Designing a minibinder for a DUF2147 domain-containing protein

A leucine on a loop, flanked by a second leucine and a glycine, is the landmark of this site on a DUF2147 domain-containing protein from Rhodobacterales. The site also includes strands rich in hydrophobic side chains, a phenylalanine and several charged residues.

Target sequence: MLALPVQADVVHGVWQTQPDDKGQIGHVRISDCGAALCGTIVRAYDKTGNEITTKNVGKQIVSKMTPTAGGAYEGRVLVPKFNRSLNGKMEVKGKRLKISGCLLGICNSRTWIRVN

Starting binder, 88 residues: VLEFKFTDEDAKALLKFLENNAESGSGSSISEALKVMRASKKMRKMMKKYFKEAGMDYEKEANKKSFEKAEEEVLEELTKKVLDKLFQ

Structure prediction before any mutation:
Amino acid sequence: MLALPVQADVVHGVWQTQPDDKGQIGHVRISDCGAALCGTIVRAYDKTGNEITTKNVGKQIVSKMTPTAGGAYEGRVLVPKFNRSLNGKMEVKGKRLKISGCLLGICNSRTWIRVN
Amino acid sequence: VLEFKFTDEDAKALLKFLENNAESGSGSSISEALKVMRASKKMRKMMKKYFKEAGMDYEKEANKKSFEKAEEEVLEELTKKVLDKLFQ
């Protein structure tokens, strides 16, 4: 295989979130933040697809993501409504990014779809 | 007909409590969290609210070993409700 790509190259880019309880989605840019990866909401859209401005645009909702064995990442994920983070994980599978938050050994996942 | 409403305020309080009482290396398990929650007046009030809707007196039941499983299941359910707020 040609280059030995760091896993960061696969995860970099813009990802579309799953709809929230109001049907809103976001675009999250994942990029380097020091030696780790972070994700910031760069745009939001309402349930009819119109771009909107929310208080969450500009928030870093994924942080401190560092590689683990098997090509995944571990770090922190945010509950923006409460401004509190949880232990989190993420892993790319093709054009899908599985991202999880965990509390008390219980996890819940979201699937984000690559935009770019 | 029973109606329990786990509000955003309840979810925020539970998450803040769990974060402030995070592990000292020995556990982030449901059972360990329950021990700390029983010592918290605020968390006991939340549990009282939940079990009152089920027709149970939480303070009367909380000392019974046979009740511990029910408490664990409730905390697990509430934890899942907090996780439903992920990225919201």

All structures and effects described here come from computation, not from experiment. Each variant is compared with the reference, meaning the best design so far, and substitutions always belong to the binder.

1. Binder K12 rests on target F82, loop residue S28 grazes target L104 and G105, and I30 in helix 2 meets target L104 and I106. Does K12R+S28K+I30L hurt binding? Prediction: yes, it hurts. R12 keeps its contact, K28 finds no steady partner, and L30 only brushes L104. Leucine may fit this spot less well than isoleucine, though the substitutions are not tested separately.

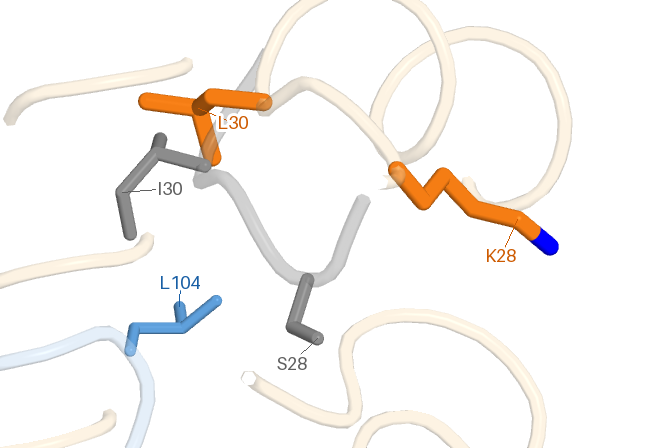
I30L and S28K near target L104, with old side chains in gray, new ones in orange and target residues in blue. These views use one predicted model apiece and draw its polar contacts as dashes; the text follows the consensus of the predictions, so the two can differ.

2. Binder E19 in helix 1 forms a salt bridge with target R84, and A33 in helix 2 touches target L104. Does E19L+A33S compromise recognition of the target? Prediction: yes, recognition is compromised. L19 lies against target R84 and L103, while S33 still meets L104. The added hydrophobic contact may not repay the lost charge pair, and polar serine may be a poorer neighbor for leucine.

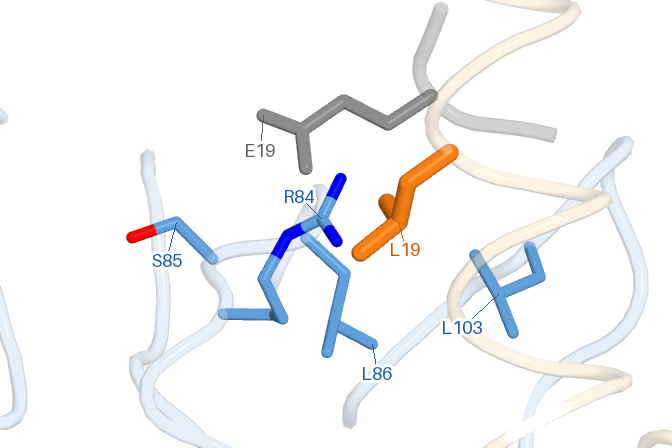
E19L with target R84, S85, L86 and L103.

3. Binder L83 in helix 4 nestles against target C102, I106, C107 and N108. What is the expected effect of L83E on binding? Prediction: it should diminish binding greatly. The binder can no longer be placed reliably on the target. This substitution stands alone, and the likely cause is the cost of taking a charged carboxylate out of water and into a largely nonpolar patch.

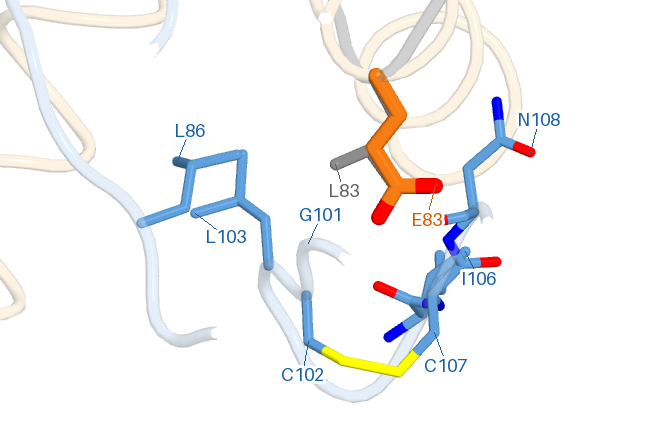
L83E overlaid on the reference pose, with target C102, I106, C107 and N108.

4. Binder S28 sits in a loop at the fringe of target L104 and G105. Is binding preserved in the S28A variant? Prediction: preserved and improved, making this the new reference. Alanine touches the same residues just as lightly. Elsewhere, binder L15 gains contact with target F82 and binder K85 pairs with target D21, while binder K80 loses its packing against target I106 and binder D84 its hydrogen bond to target N108. The local contacts do not explain the gain.

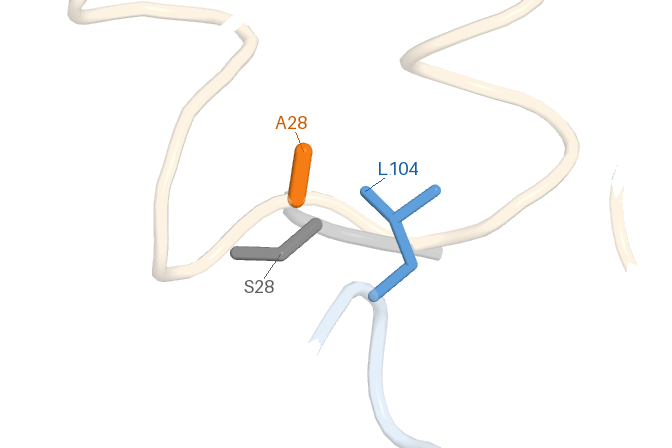
S28A beside target L104.

5. Binder K5, in a loop, has no lasting target contact, while I30 leans on target L104. Does K5E+I30P hurt binding? Prediction: yes, severely. E5 also lacks a partner, and P30 hardly reaches L104. Proline cannot donate a backbone hydrogen bond and may disturb helix 2, although a contribution from the charge reversal cannot be excluded.

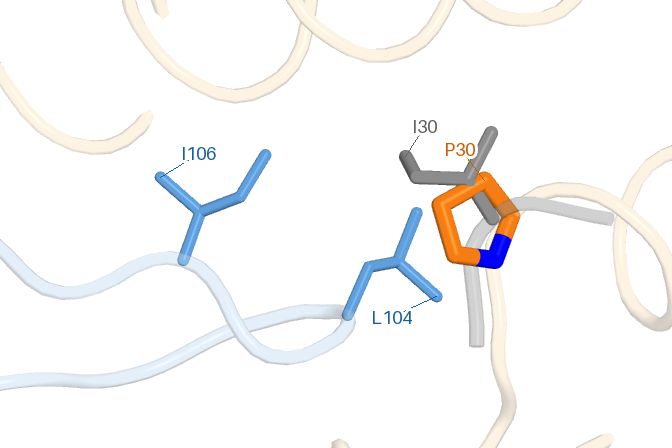
I30P with target L104 and I106.

6. Binder I30 touches target L104, L83 occupies the patch around target C102 and C107, and terminal Q88 contacts target D20 and hydrogen-bonds to the backbone of D21 and K81. Does I30L+L83F+Q88M compromise recognition? Prediction: yes, badly. The binder shifts: L30 skims target I106, F83 meets target L86, G101, C107 and N108, and M88 moves to target I41. The bulky ring may displace helix 4, and the lost terminal hydrogen bonds may add to the cost.

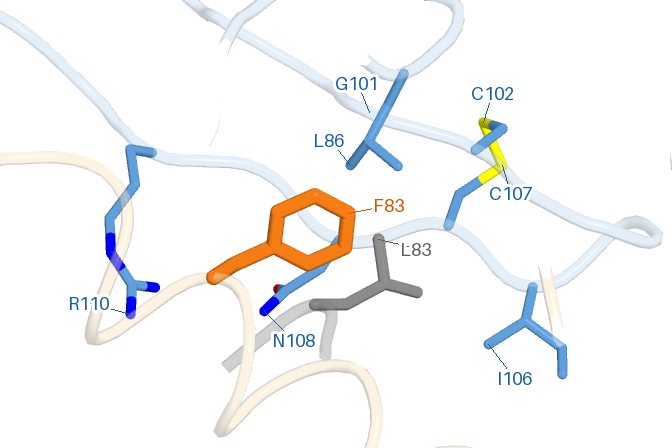
L83F among target L86, G101, C107 and N108.

7. Binder E76 in helix 4 touches target I106, L83 sits by the target's cysteines, and binder L86 in the tail lies on target V77, G101 and R110. What should E76Q+L83F+L86E do to binding? Prediction: binding is expected to diminish. In a shifted pose, Q76 hydrogen-bonds to the backbone of target C107, F83 moves toward target V79 and L86, and E86 forms a salt bridge with target R110. Binder L15 and I30 lose target L103 and L104, respectively, suggesting that the new polar bonds do not replace the hydrophobic fit.

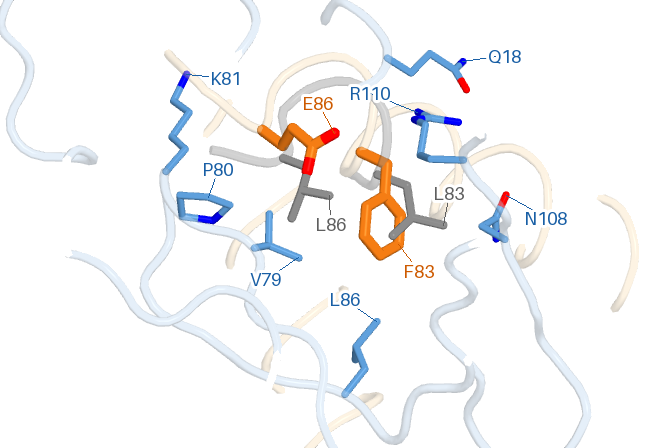
L83F and L86E with target V79, K81, L86, N108 and R110.

8. Binder A11 in helix 1 touches target F82, E19 pairs with target R84, and Q88 engages target D20, D21 and K81. Is binding preserved with A11E+E19Y+Q88N? Prediction: no, it is sharply reduced. E11 has no stable contact, Y19 lies on target R84 and L86 without a salt bridge, and the shorter N88 hydrogen-bonds to target R110 instead. Each position gives up an interaction, so any of them could be responsible.

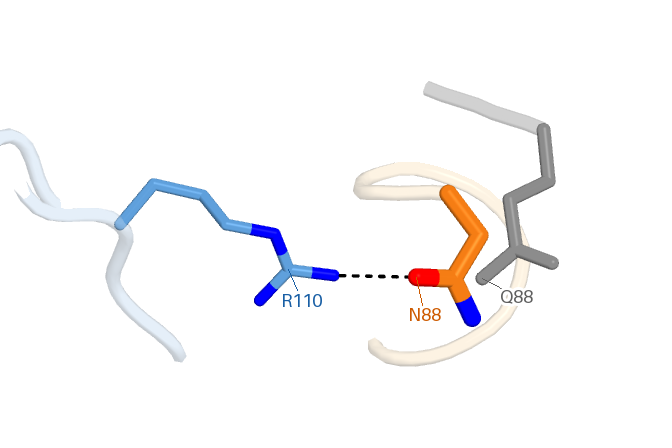
Q88N beside target R110.

9. Binder L18 in helix 1 covers target L103 and L104, and T79 in helix 4 meets target L103 and I106. Binder F87 in the tail sits among target I61, V77, I99, R110 and W112. Does L18M+T79Y+F87M hurt binding? Prediction: yes, greatly. No dependable bound arrangement emerges. Tyrosine may crowd the interface, and flexible methionine may be a poor replacement for the flat ring, but neither effect is isolated.

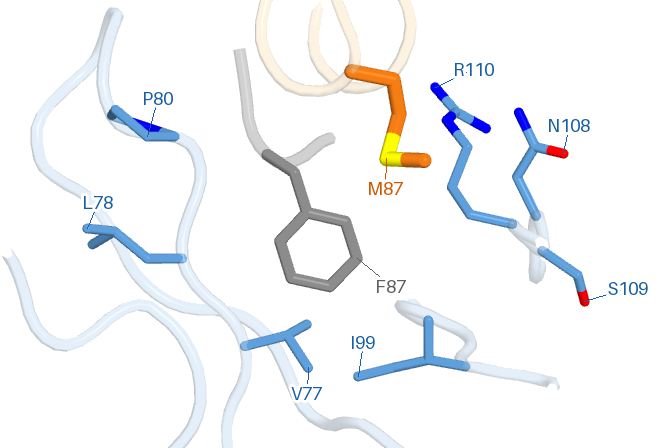
F87M overlaid on the reference pose, with target V77, L78, I99 and R110.

10. Binder D8 in helix 1 and K85 in helix 4 form salt bridges with target K81 and D21, respectively, and both touch target F82. Binder F87 occupies its hydrophobic pocket. Does D8K+K85V+F87M compromise recognition? Prediction: yes, severely. The binder's position becomes uncertain, leaving no new contacts to read. Plausible causes are the removal of both charge pairs, repulsion between binder K8 and target K81, and again the missing ring.

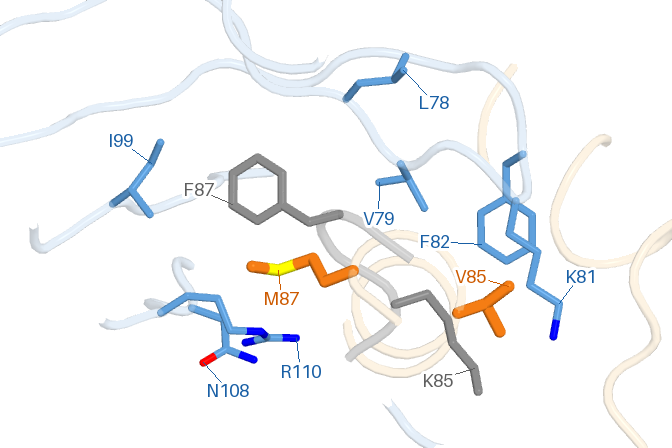
F87M and K85V overlaid on the reference pose, with target K81, F82, I99 and R110.

11. Binder K16 in helix 1 just reaches target R84, while loop residues S24 and S29 brush target L104. What is the expected effect of K16D+S24G+S29T? Prediction: it should enhance binding, and all three substitutions enter the reference. D16 takes over the salt bridge to R84 from binder E19. G24 has no steady contact, and T29 remains peripheral. Removing a positive charge near the arginine may help, though the loop changes could also contribute.

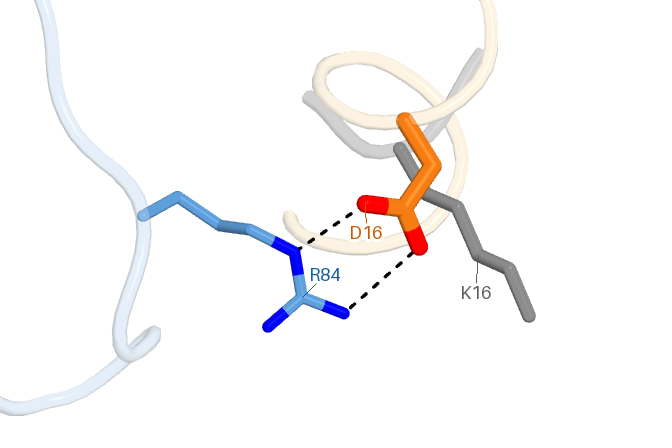
K16D beside target R84.

12. Binder L83 now touches target C102, L103, I106, C107 and N108, and its neighbor D84 makes a backbone hydrogen bond to target R110. Is binding preserved with L83F+D84Y? Prediction: no, it falls steeply. F83 keeps those neighbors and adds target L86 and G101, while Y84 turns to target D21. However, the backbone hydrogen bonds from these positions to target N108 and R110 disappear. The larger side chains may hold the backbone away from the target strand.

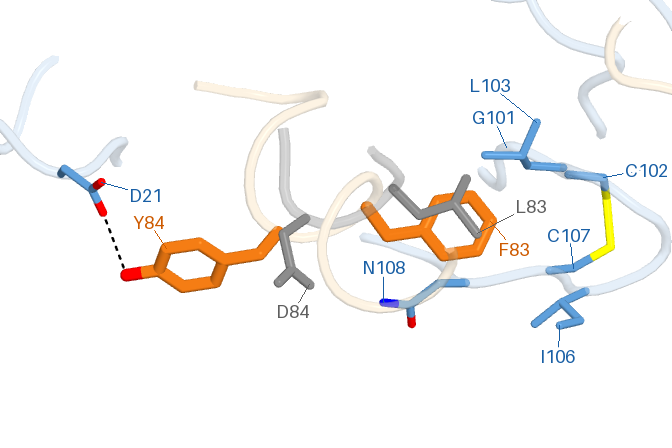
L83F and D84Y with target D21, C102, L103, I106 and N108.

13. Binder G25, in a loop, skims target L104, while L83 and F87 fill their hydrophobic sites. Does G25I+L83V+F87R hurt binding? Prediction: yes, by a wide margin. The binder moves, leaving I25 without a steady partner, V83 against only target N108, and R87 grazing target P80 and R110. Valine is probably too short for its patch, and arginine too polar for the phenylalanine's pocket.

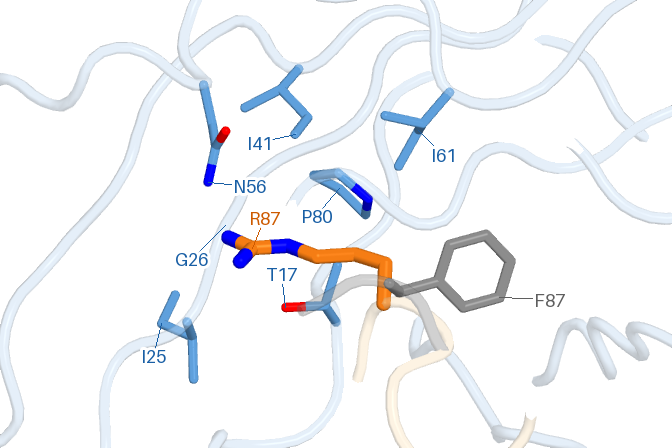
F87R with target I41, N56, I61 and P80.

14. Binder E61 lies in a loop with no regular target contact, and K80 in helix 4 lightly touches target I106. Does E61K+K80R compromise recognition? Prediction: no, recognition improves, and this variant becomes the reference. K61 still has no partner, and R80 only brushes I106, so the contacts offer no explanation.

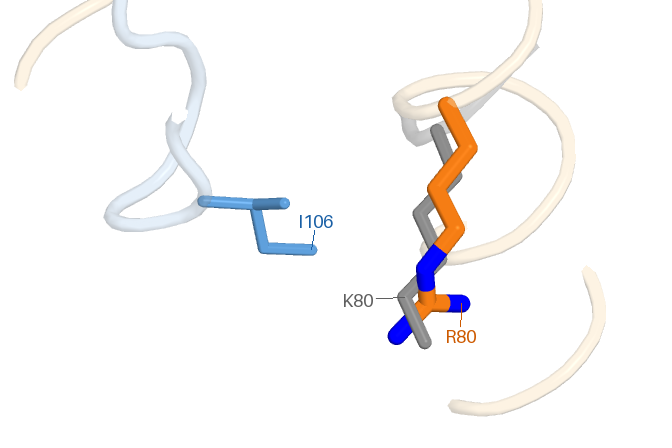
K80R beside target I106.

15. Binder S26 shares a backbone hydrogen bond with target L104, L83 lies by the target's cysteines, and K85 pairs with target D21 while touching K81 and F82. What should S26G+L83K+K85R do to binding? Prediction: a large loss is expected. No convincing placement on the target is found. Given the result for L83E, a charge at position 83 is the leading suspect, although glycine could also loosen the binder's loop.

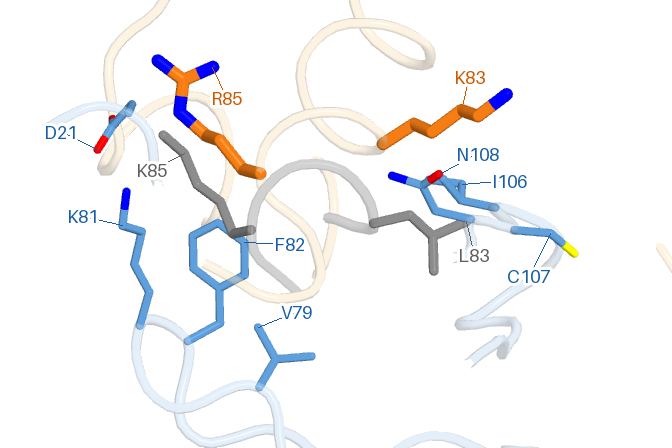
L83K and K85R with target D21, K81, F82, I106 and C107.

16. Binder D16 forms a salt bridge with target R84. Is binding preserved in the D16S variant? Prediction: yes, essentially preserved, and the reference keeps D16. Serine scarcely touches R84, but binder E19 resumes its salt bridge. This suggests that either acidic position can serve the arginine.

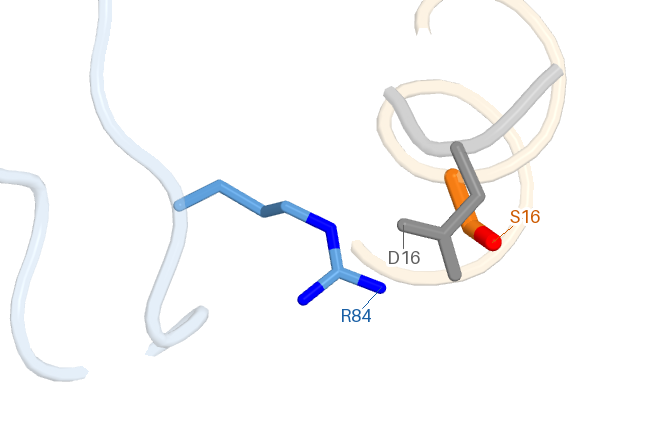
D16S beside target R84.

The best design overall is variant 14, which carries K16D+S24G+S28A+S29T+E61K+K80R. It is predicted to bind far better than the starting binder, and its interface is modelled with confidence.

Final binder: VLEFKFTDEDAKALLDFLENNAEGGSGATISEALKVMRASKKMRKMMKKYFKEAGMDYEKKANKKSFEKAEEEVLEELTRKVLDKLFQ

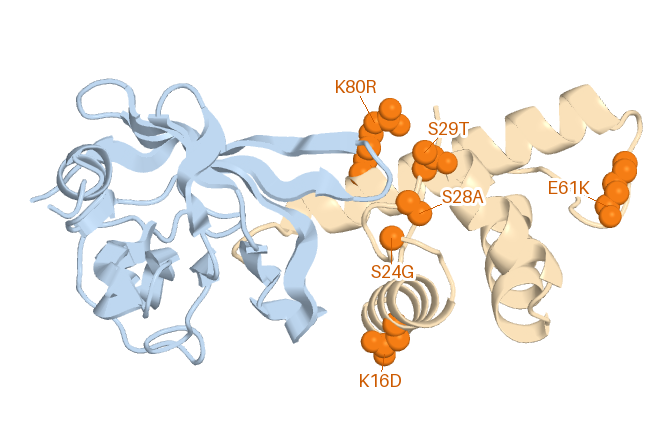
The final complex, with the target in pale blue, the binder in pale orange and side chains that differ from the start as orange spheres.

So what does this target want from a binder? The predictions favor leucine at binder position 83, against target C102, L103, I106, C107 and N108. Glutamate alone is very damaging there, and variants containing lysine, valine or phenylalanine all lose ground. They also favor phenylalanine at binder position 87, among target I61, V77, I99, R110 and W112, although its replacements always come with other substitutions.

Around these anchors, the favored design surrounds target L103 and L104 with nonpolar binder residues, including L15, L18, I30, A33 and L75, and keeps small A11 against target F82. It offers target R84 an acid from position 16 or 19, pairs binder D8 with target K81 and binder K85 with target D21, and retains L86 and Q88 in its tail. The predictions argue against charges in the hydrophobic sites, proline at binder position 30, and extra bulk in helix 4 that gains contacts at the expense of backbone hydrogen bonds.